Student: The target is the very-short-patch-repair endonuclease from Hyphomicrobiales: MRKRMTAGEQKLWSELREFRRYYGIHVRKQAPIGPYVVDFVIHDKGLVVEVDGEHHCLPDQIMSDRRRDEWLAGQGYRVLRLTTGELGESFDGCIEEILKEIGLMK

The starting antibody Fv, numbered sequentially along each chain, is: VH: QVQLVQSGAEVKKPGASVKVSCKGSGYDFTNNYMHWVRQAPGQRLEWIGEIFPGDSEIKYNQKFKGRVTLTVDISASTAYMELSSLRSEDTAVYYCARWDTERPELGIDIWGQGTLVTVSS VL: DVVMTQSPLSLPVTPGEPASISCRSSQSVLYRGLPIRLNWYLQKPGQSPQLLIYGASNRYSGVPDRFSGSGSGTDFTLKISRVEAEDVGVYYCMQSLHFPYTFGQGTKVEIK

A model of the two together, with the target as the first chain:
Amino acid sequence: MRKRMTAGEQKLWSELREFRRYYGIHVRKQAPIGPYVVDFVIHDKGLVVEVDGEHHCLPDQIMSDRRRDEWLAGQGYRVLRLTTGELGESFDGCIEEILKEIGLMK
Amino acid sequence: QVQLVQSGAEVKKPGASVKVSCKGSGYDFTNNYMHWVRQAPGQRLEWIGEIFPGDSEIKYNQKFKGRVTLTVDISASTAYMELSSLRSEDTAVYYCARWDTERPELGIDIWGQGTLVTVSS
Amino acid sequence: DVVMTQSPLSLPVTPGEPASISCRSSQSVLYRGLPIRLNWYLQKPGQSPQLLIYGASNRYSGVPDRFSGSGSGTDFTLKISRVEAEDVGVYYCMQSLHFPYTFGQGTKVEIK
């Protein structure tokens, strides 16, 4: 089941949706992978991008994220987690990190 | 061989509409951008817009806002550009051109032969 | 709109001599992680434009090595080391980073 995107996710999507035009890279939003729905995925590069809120450092969330990331890794997906704080403070830096993860920047 | 073949020349009166076709072959029509560019006599090239046939995502040059419509017929591998409310300054050669998403660094790499549209009273 | 300014607009050349065409954009055509979105096209008399140089400096397939491109950011140059008769036509630079995409005025290269 898809959920509504947060403001941070919406801002990130506005840039990621242009990757097809810029790089020929197809990004899916709110994509089901097995038992999970991920915020963004680039299937051809095996990359999942997740946007985490301010409270994501809670112990239960950290353990749940670890379990989810391990499952995704078993399916061939790396997970890049970005916080809403990182997006607010250094949006361009977040985009550059994604580009590095998919091999389009050094 | 990648090829873009356009419809023939047209003569129109001011206020009419024109629809130019562009048939693509030799490549994956659905997954590549189609662009439209025009060139009035003795003038520079002018970008009109682009369409992605797979999902019909479109960008228009705001100069043509409200007068241009880009469409595709995927089963015919054909793109269309319709320009309405024609004026004499719309007299130009209209080109379709492809941008390959597998080689996006190339930009527009293959052009149609051009379609002359003449608008005269 | 990003204005692309070419100079010269007319370039008569003696065969075998070099030619150089300048293109300046009113805004940078660099963007993170993208190739430079600056192309050069040749439009021979009566023909459609044909791609010569992409990414400011890369020759398209089949383009002779006498053509070279250079530049960065806002200032770009196309050079022809030894002009041949088949090189006559109008040369355009094009930026394809900022909507709407825009072309320079053209530089008409002709044999004198």

Tutor: Every structure and binding outcome we discuss is a computed prediction, with no measurement behind it.

Student: What does heavy-chain F52Q/light-chain Y101Q do to the starting design?

Tutor: The predicted effect is negative. In the parent, heavy-chain F52 rests against target R20, while light-chain Y101 only grazes target R21. The mutant cannot be placed reliably on the target, so its contacts are unknown and neither replacement can be blamed alone. The start remains the parent.

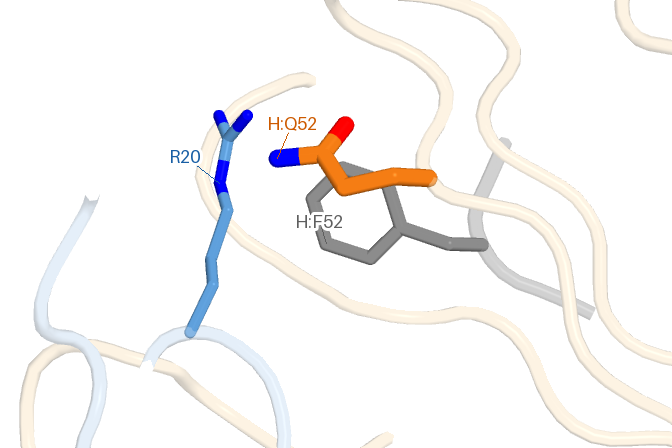
Heavy-chain F52Q beside target R20, with the old side chain gray, the new one orange and the target blue. Throughout, dashed lines are the polar contacts of just the one model drawn; a bond that most other predictions lack is treated as absent in the text.

Student: And heavy-chain F52E/light-chain R32Y?

Tutor: This mutant is a poorer predicted binder and is set aside. Besides changing the ring next to target R20, it removes a light-chain arginine that forms salt bridges with target E15 and D92 and a backbone hydrogen bond with target Y23. No dependable bound arrangement emerges to show what the new residues do.

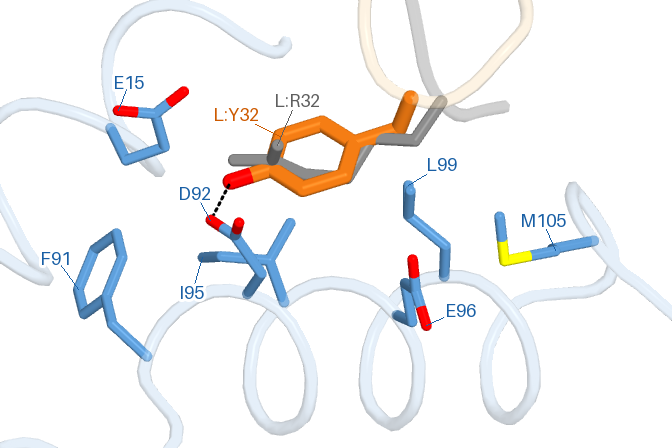
Light-chain R32Y, with target residues including E15, D92 and I95.

Student: What about light-chain R32Y alone?

Tutor: Predicted binding is about the same, so the parent stays. This CDR-L1 position loses its salt bridges, but tyrosine hydrogen-bonds to target D92 and lies along the helix bearing D92, I95, E96 and L99. Packing seems to compensate for charge pairing, which points to heavy-chain F52E as the likelier problem in the previous pair.

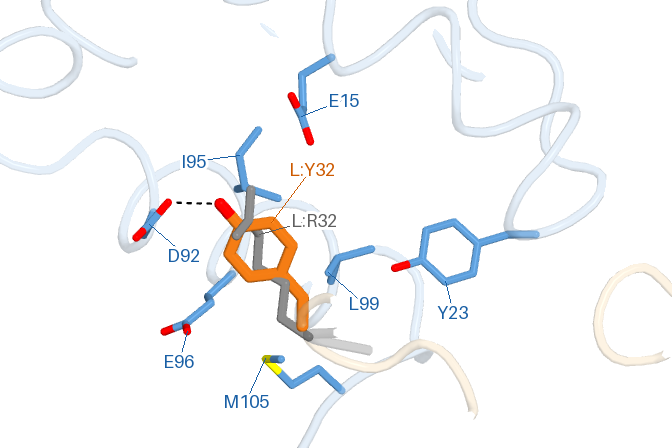
Light-chain R32Y among target E15, Y23, D92, I95, E96 and L99.

Student: How does heavy-chain D55Y fare?

Tutor: The predicted effect is neutral, and it is not kept. The CDR-H2 aspartate gives up its salt bridge with target R20. The tyrosine meets target R28 instead, and heavy-chain N31 and F52 gain contact with target H26, perhaps offsetting the loss.

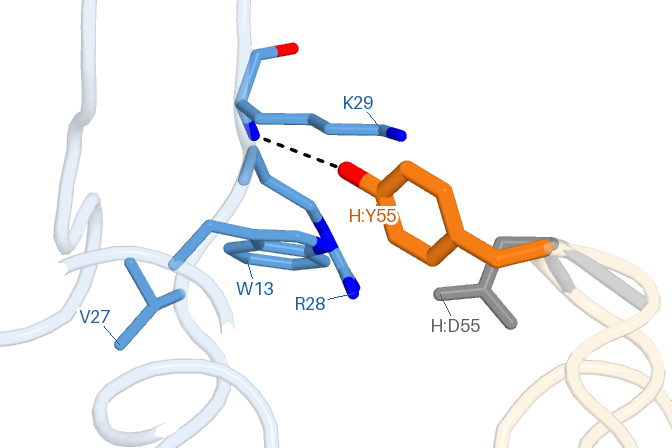
Heavy-chain D55Y near target W13, V27, R28 and K29, with the parent overlaid on the mutant's pose.

Student: What happens with light-chain Y101F?

Tutor: It is predicted to bind more tightly and becomes the parent. Without its hydroxyl, this CDR-L3 ring still only brushes the target, now at Y22 as well as R21. The benefit may be indirect: heavy-chain W99 gains packing against target R21 and a hydrogen bond to its backbone, while heavy-chain K59 gains a salt bridge with target E18.

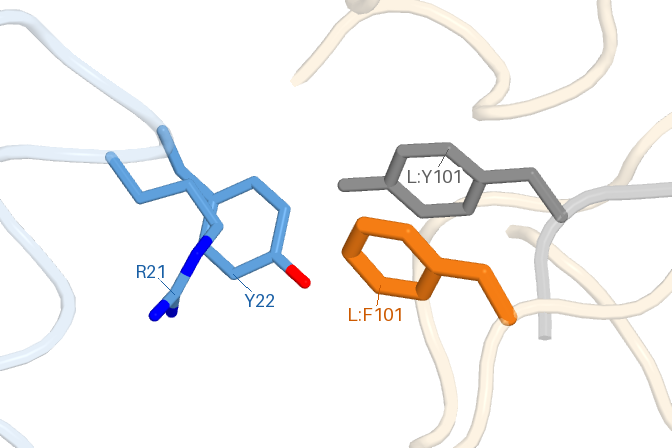
Light-chain Y101F beside target R21 and Y22.

Student: On that parent, what does heavy-chain E50R do?

Tutor: Predicted binding is far weaker, so E50 stays. This CDR-H2 glutamate forms a salt bridge with target R21, and arginine would set one positive charge against another. Repulsion is a reasonable inference, although the mutant has no trustworthy pose to confirm it.

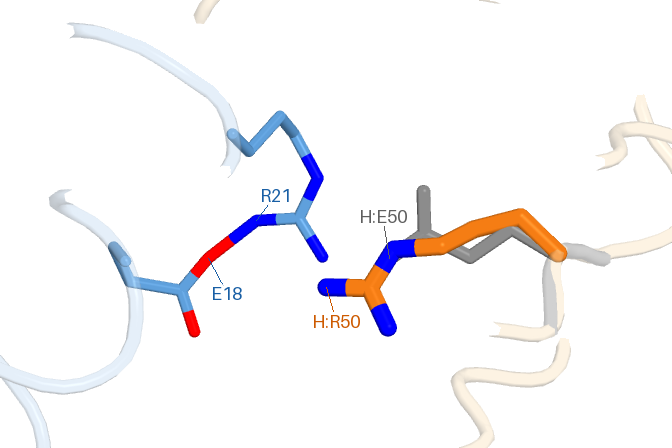
Heavy-chain E50R near target E18 and R21, with the mutant overlaid on the parent's pose.

Student: And heavy-chain F52N, in the same loop?

Tutor: It is a much poorer predicted binder and is dropped. Asparagine hydrogen-bonds to target R20 where the ring used to pack, and heavy-chain T30 and N31 also bond to that arginine. However, heavy-chain Y33 loses its hold on it, and heavy-chain D55 loses its salt bridge. The new hydrogen bonds apparently cannot replace the original arrangement.

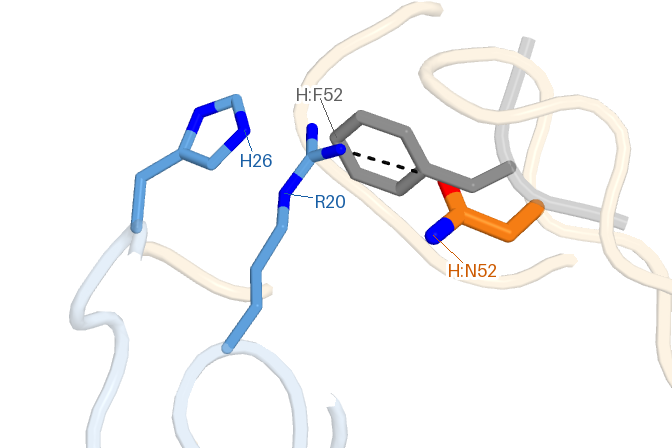
Heavy-chain F52N with target R20 and H26.

Student: What comes of heavy-chain W99Y/light-chain L34I?

Tutor: Predicted binding is essentially unchanged, and the parent stands. In CDR-H3, tyrosine keeps tryptophan's packing against target R21 and the hydrogen bond to its backbone, though not the contact with target Y22. In CDR-L1, isoleucine sits against target Y22 and Y23 as leucine does. Both replacements preserve much of the original chemistry.

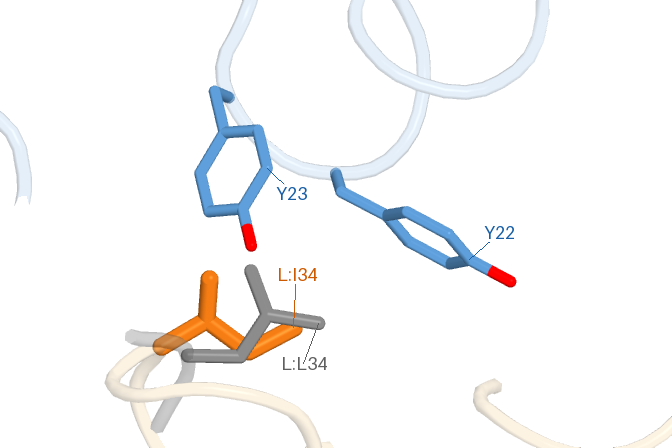
Light-chain L34I beside target Y22 and Y23.

Student: What about heavy-chain W99K?

Tutor: By the model, it is less likely to bind, so it is not kept. Lysine still hydrogen-bonds to the backbone of target R21, but the packing against R21 and Y22 disappears, and the CDR-H2 salt bridges rearrange. The hydrogen bond alone seems insufficient without a ring's broad surface.

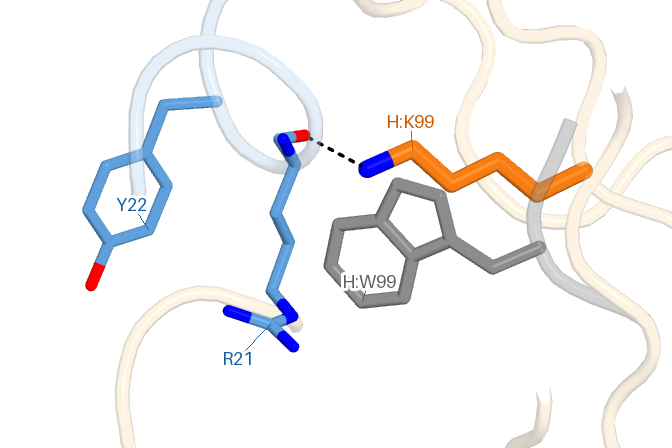
Heavy-chain W99K beside target R21 and Y22.

Student: How does light-chain R32Y/R37Q compare?

Tutor: Predicted binding is stronger, making this the new parent. Light-chain Y32 trades arginine's salt bridges for a hydrogen bond to target D92 and packing against E15, D92, I95 and L99. Light-chain Q37 settles against target Y22, which R37 hardly reaches, and light-chain Y31 gains contact with target Y22 and Y23. R32Y alone is neutral on the starting design, so the gain may come from R37Q or from the combination.

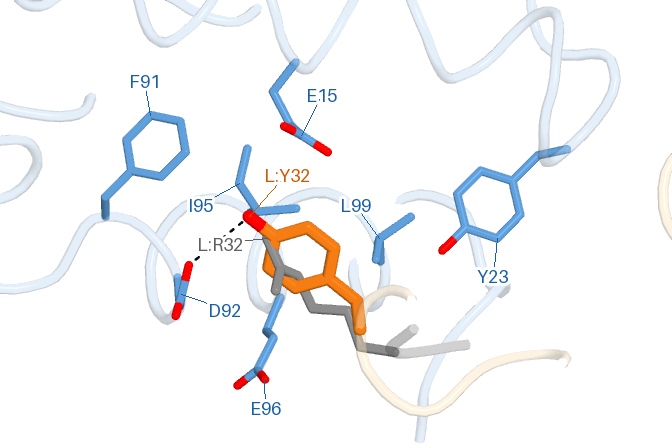
Light-chain R32Y, with target residues including E15, Y23, D92, I95 and L99.

Student: And heavy-chain W99I?

Tutor: The predicted effect is strongly negative, and W99 stays. Isoleucine makes no lasting target contact, losing both the hydrogen bond to target R21 and the packing against R21 and Y22. The backbone hydrogen bond between light-chain S96 and target Y22 also goes. A short, branched side chain with no donor presumably does neither of tryptophan's jobs.

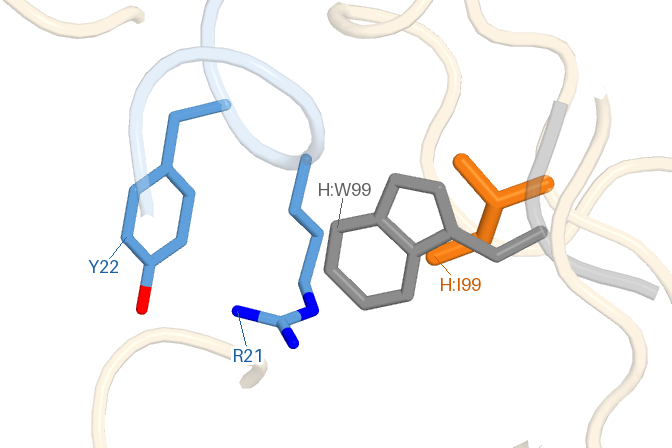
Heavy-chain W99I with target R21 and Y22.

Student: What does heavy-chain D28T/light-chain L34G do?

Tutor: This mutant is a better predicted binder, and both replacements carry forward. Heavy-chain position 28, in CDR-H1, has no persistent target contact before or after. Light-chain G34 only skims target Y23, where leucine packs. Elsewhere, heavy-chain D55 gains a salt bridge with target R17, but the local contacts do not explain the improvement, and neither replacement can take sole credit.

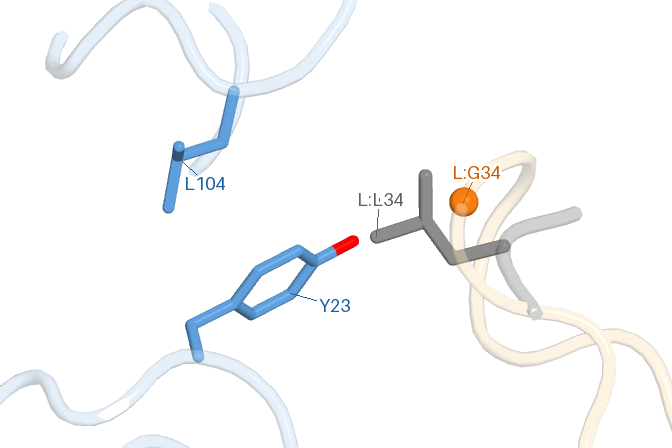
Light-chain L34G with target Y23 and L104.

Student: What is the result for heavy-chain Y33M/W99F?

Tutor: It is predicted to bind more weakly, leaving the parent in place. Methionine in CDR-H1 still packs against target R20 and R21 but lacks tyrosine's hydrogen bond to R20. Phenylalanine retains contact with target R21 while losing the bond to its backbone and the packing against Y22. Losing the donors plausibly matters, though their separate costs are unknown.

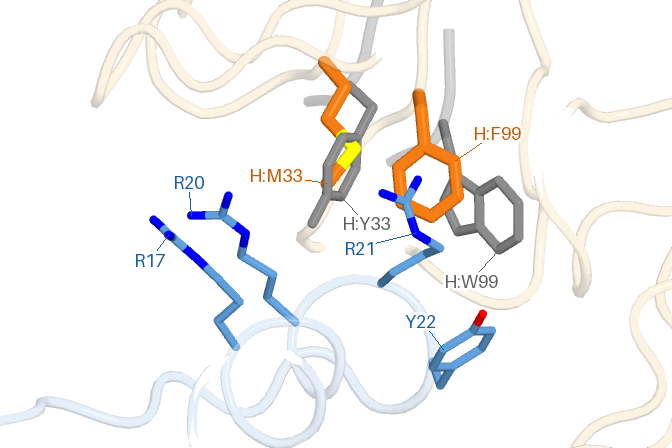
Heavy-chain Y33M/W99F with target R17, R20, R21 and Y22.

Student: And for heavy-chain N31Y/Y33Q?

Tutor: Predicted binding is weaker, so neither is kept. Heavy-chain position 31 goes from a glancing touch on target H26 to no stable contact. Heavy-chain Q33 hydrogen-bonds to target R21, but tyrosine's bond to R20 and its packing against both arginines vanish. That looks like the larger loss, although the pair does not isolate it.

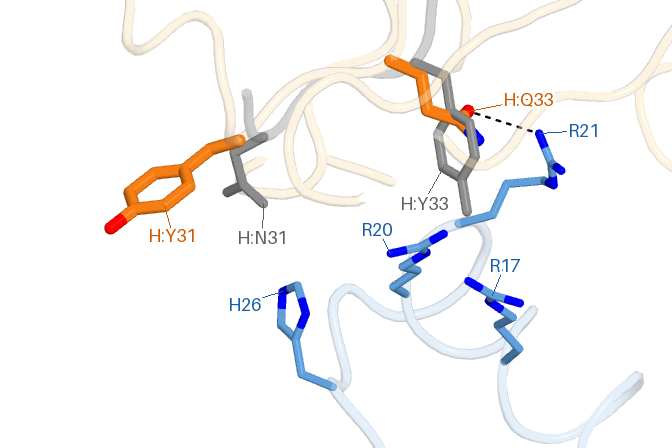
Heavy-chain N31Y/Y33Q with target R17, R20, R21 and H26.

Student: How about light-chain P35L?

Tutor: The predicted effect is positive, and this mutant becomes the parent. Proline in CDR-L1 contacts target Y23, whereas leucine spans both Y22 and Y23, probably because its longer nonpolar side chain covers the rings better. Light-chain Y32 also gains a backbone hydrogen bond with target Y23, although its contact with target L99 and some heavy-chain contacts with target R17 lapse.

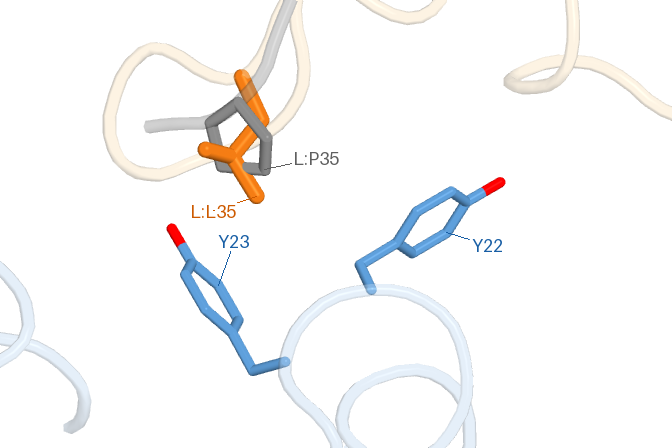
Light-chain P35L beside target Y22 and Y23.

Student: What follows from light-chain Y32V/L35M?

Tutor: The model makes it less likely to bind, so the parent is retained. Valine keeps the backbone bond with target Y23 and touches I95 and L99, but loses tyrosine's contacts with target E15 and D92, including the hydrogen bond. Methionine reaches target Y23 but not Y22. Either loss could contribute.

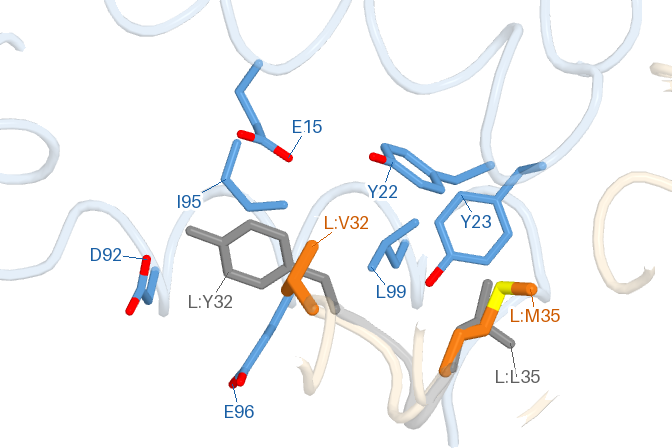
Light-chain Y32V/L35M, with target residues including E15, Y22, Y23, D92 and I95.

Student: And heavy-chain F52Q/T101E?

Tutor: Predicted binding is about level with the parent's, and the pair is not adopted. Glutamine packs against target R20 as phenylalanine does, and glutamate in CDR-H3 adds a salt bridge to the packing threonine makes there. Meanwhile, that arginine loses its hydrogen bond from heavy-chain Y33 and its salt bridge with heavy-chain E57, so gains and losses may cancel.

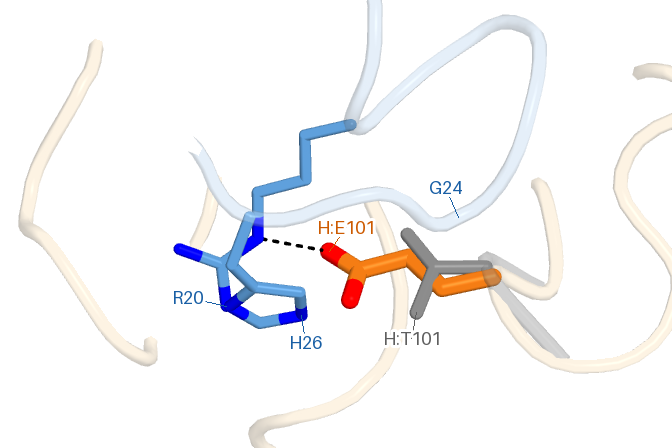
Heavy-chain T101E with target R20, G24 and H26.

Student: Which design ranks highest overall?

Tutor: The one carrying heavy-chain D28T and light-chain R32Y/L34G/P35L/R37Q/Y101F. It is a far better predicted binder than the start, with a confidently modelled interface. Its sequence is: VH: QVQLVQSGAEVKKPGASVKVSCKGSGYTFTNNYMHWVRQAPGQRLEWIGEIFPGDSEIKYNQKFKGRVTLTVDISASTAYMELSSLRSEDTAVYYCARWDTERPELGIDIWGQGTLVTVSS VL: DVVMTQSPLSLPVTPGEPASISCRSSQSVLYYGGLIQLNWYLQKPGQSPQLLIYGASNRYSGVPDRFSGSGSGTDFTLKISRVEAEDVGVYYCMQSLHFPFTFGQGTKVEIK

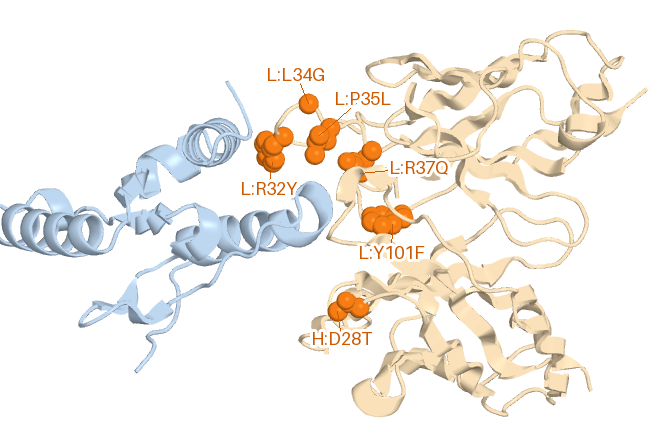
The whole final complex, with the target pale blue, the binder pale orange and side chains that differ from the start as orange spheres.

Student: What does this target want from a binder?

Tutor: The predictions favor acids and aromatic rings around target R20 and R21. Heavy-chain E50 pairs with R21, and heavy-chain D55 and E57 with R20, though D55 is replaceable. Heavy-chain positions 33 and 99 appear to suit rings that also donate a hydrogen bond: tyrosine at 33, and tryptophan or possibly tyrosine at 99. Phenylalanine is the safest choice at heavy-chain 52, although glutamine is tolerated alongside heavy-chain T101E.

Around target Y22 and Y23, they favor uncharged packing from light-chain Y31, L35 and Q37, with phenylalanine at light-chain 101 and no need for bulk at light-chain 34. Light-chain 32 suits tyrosine or arginine, each able to make a polar contact with target D92. The predictions argue against a positive charge at heavy-chain 50, a nonaromatic residue at heavy-chain 99, and new hydrogen bonds that come at the expense of the existing network around target R20.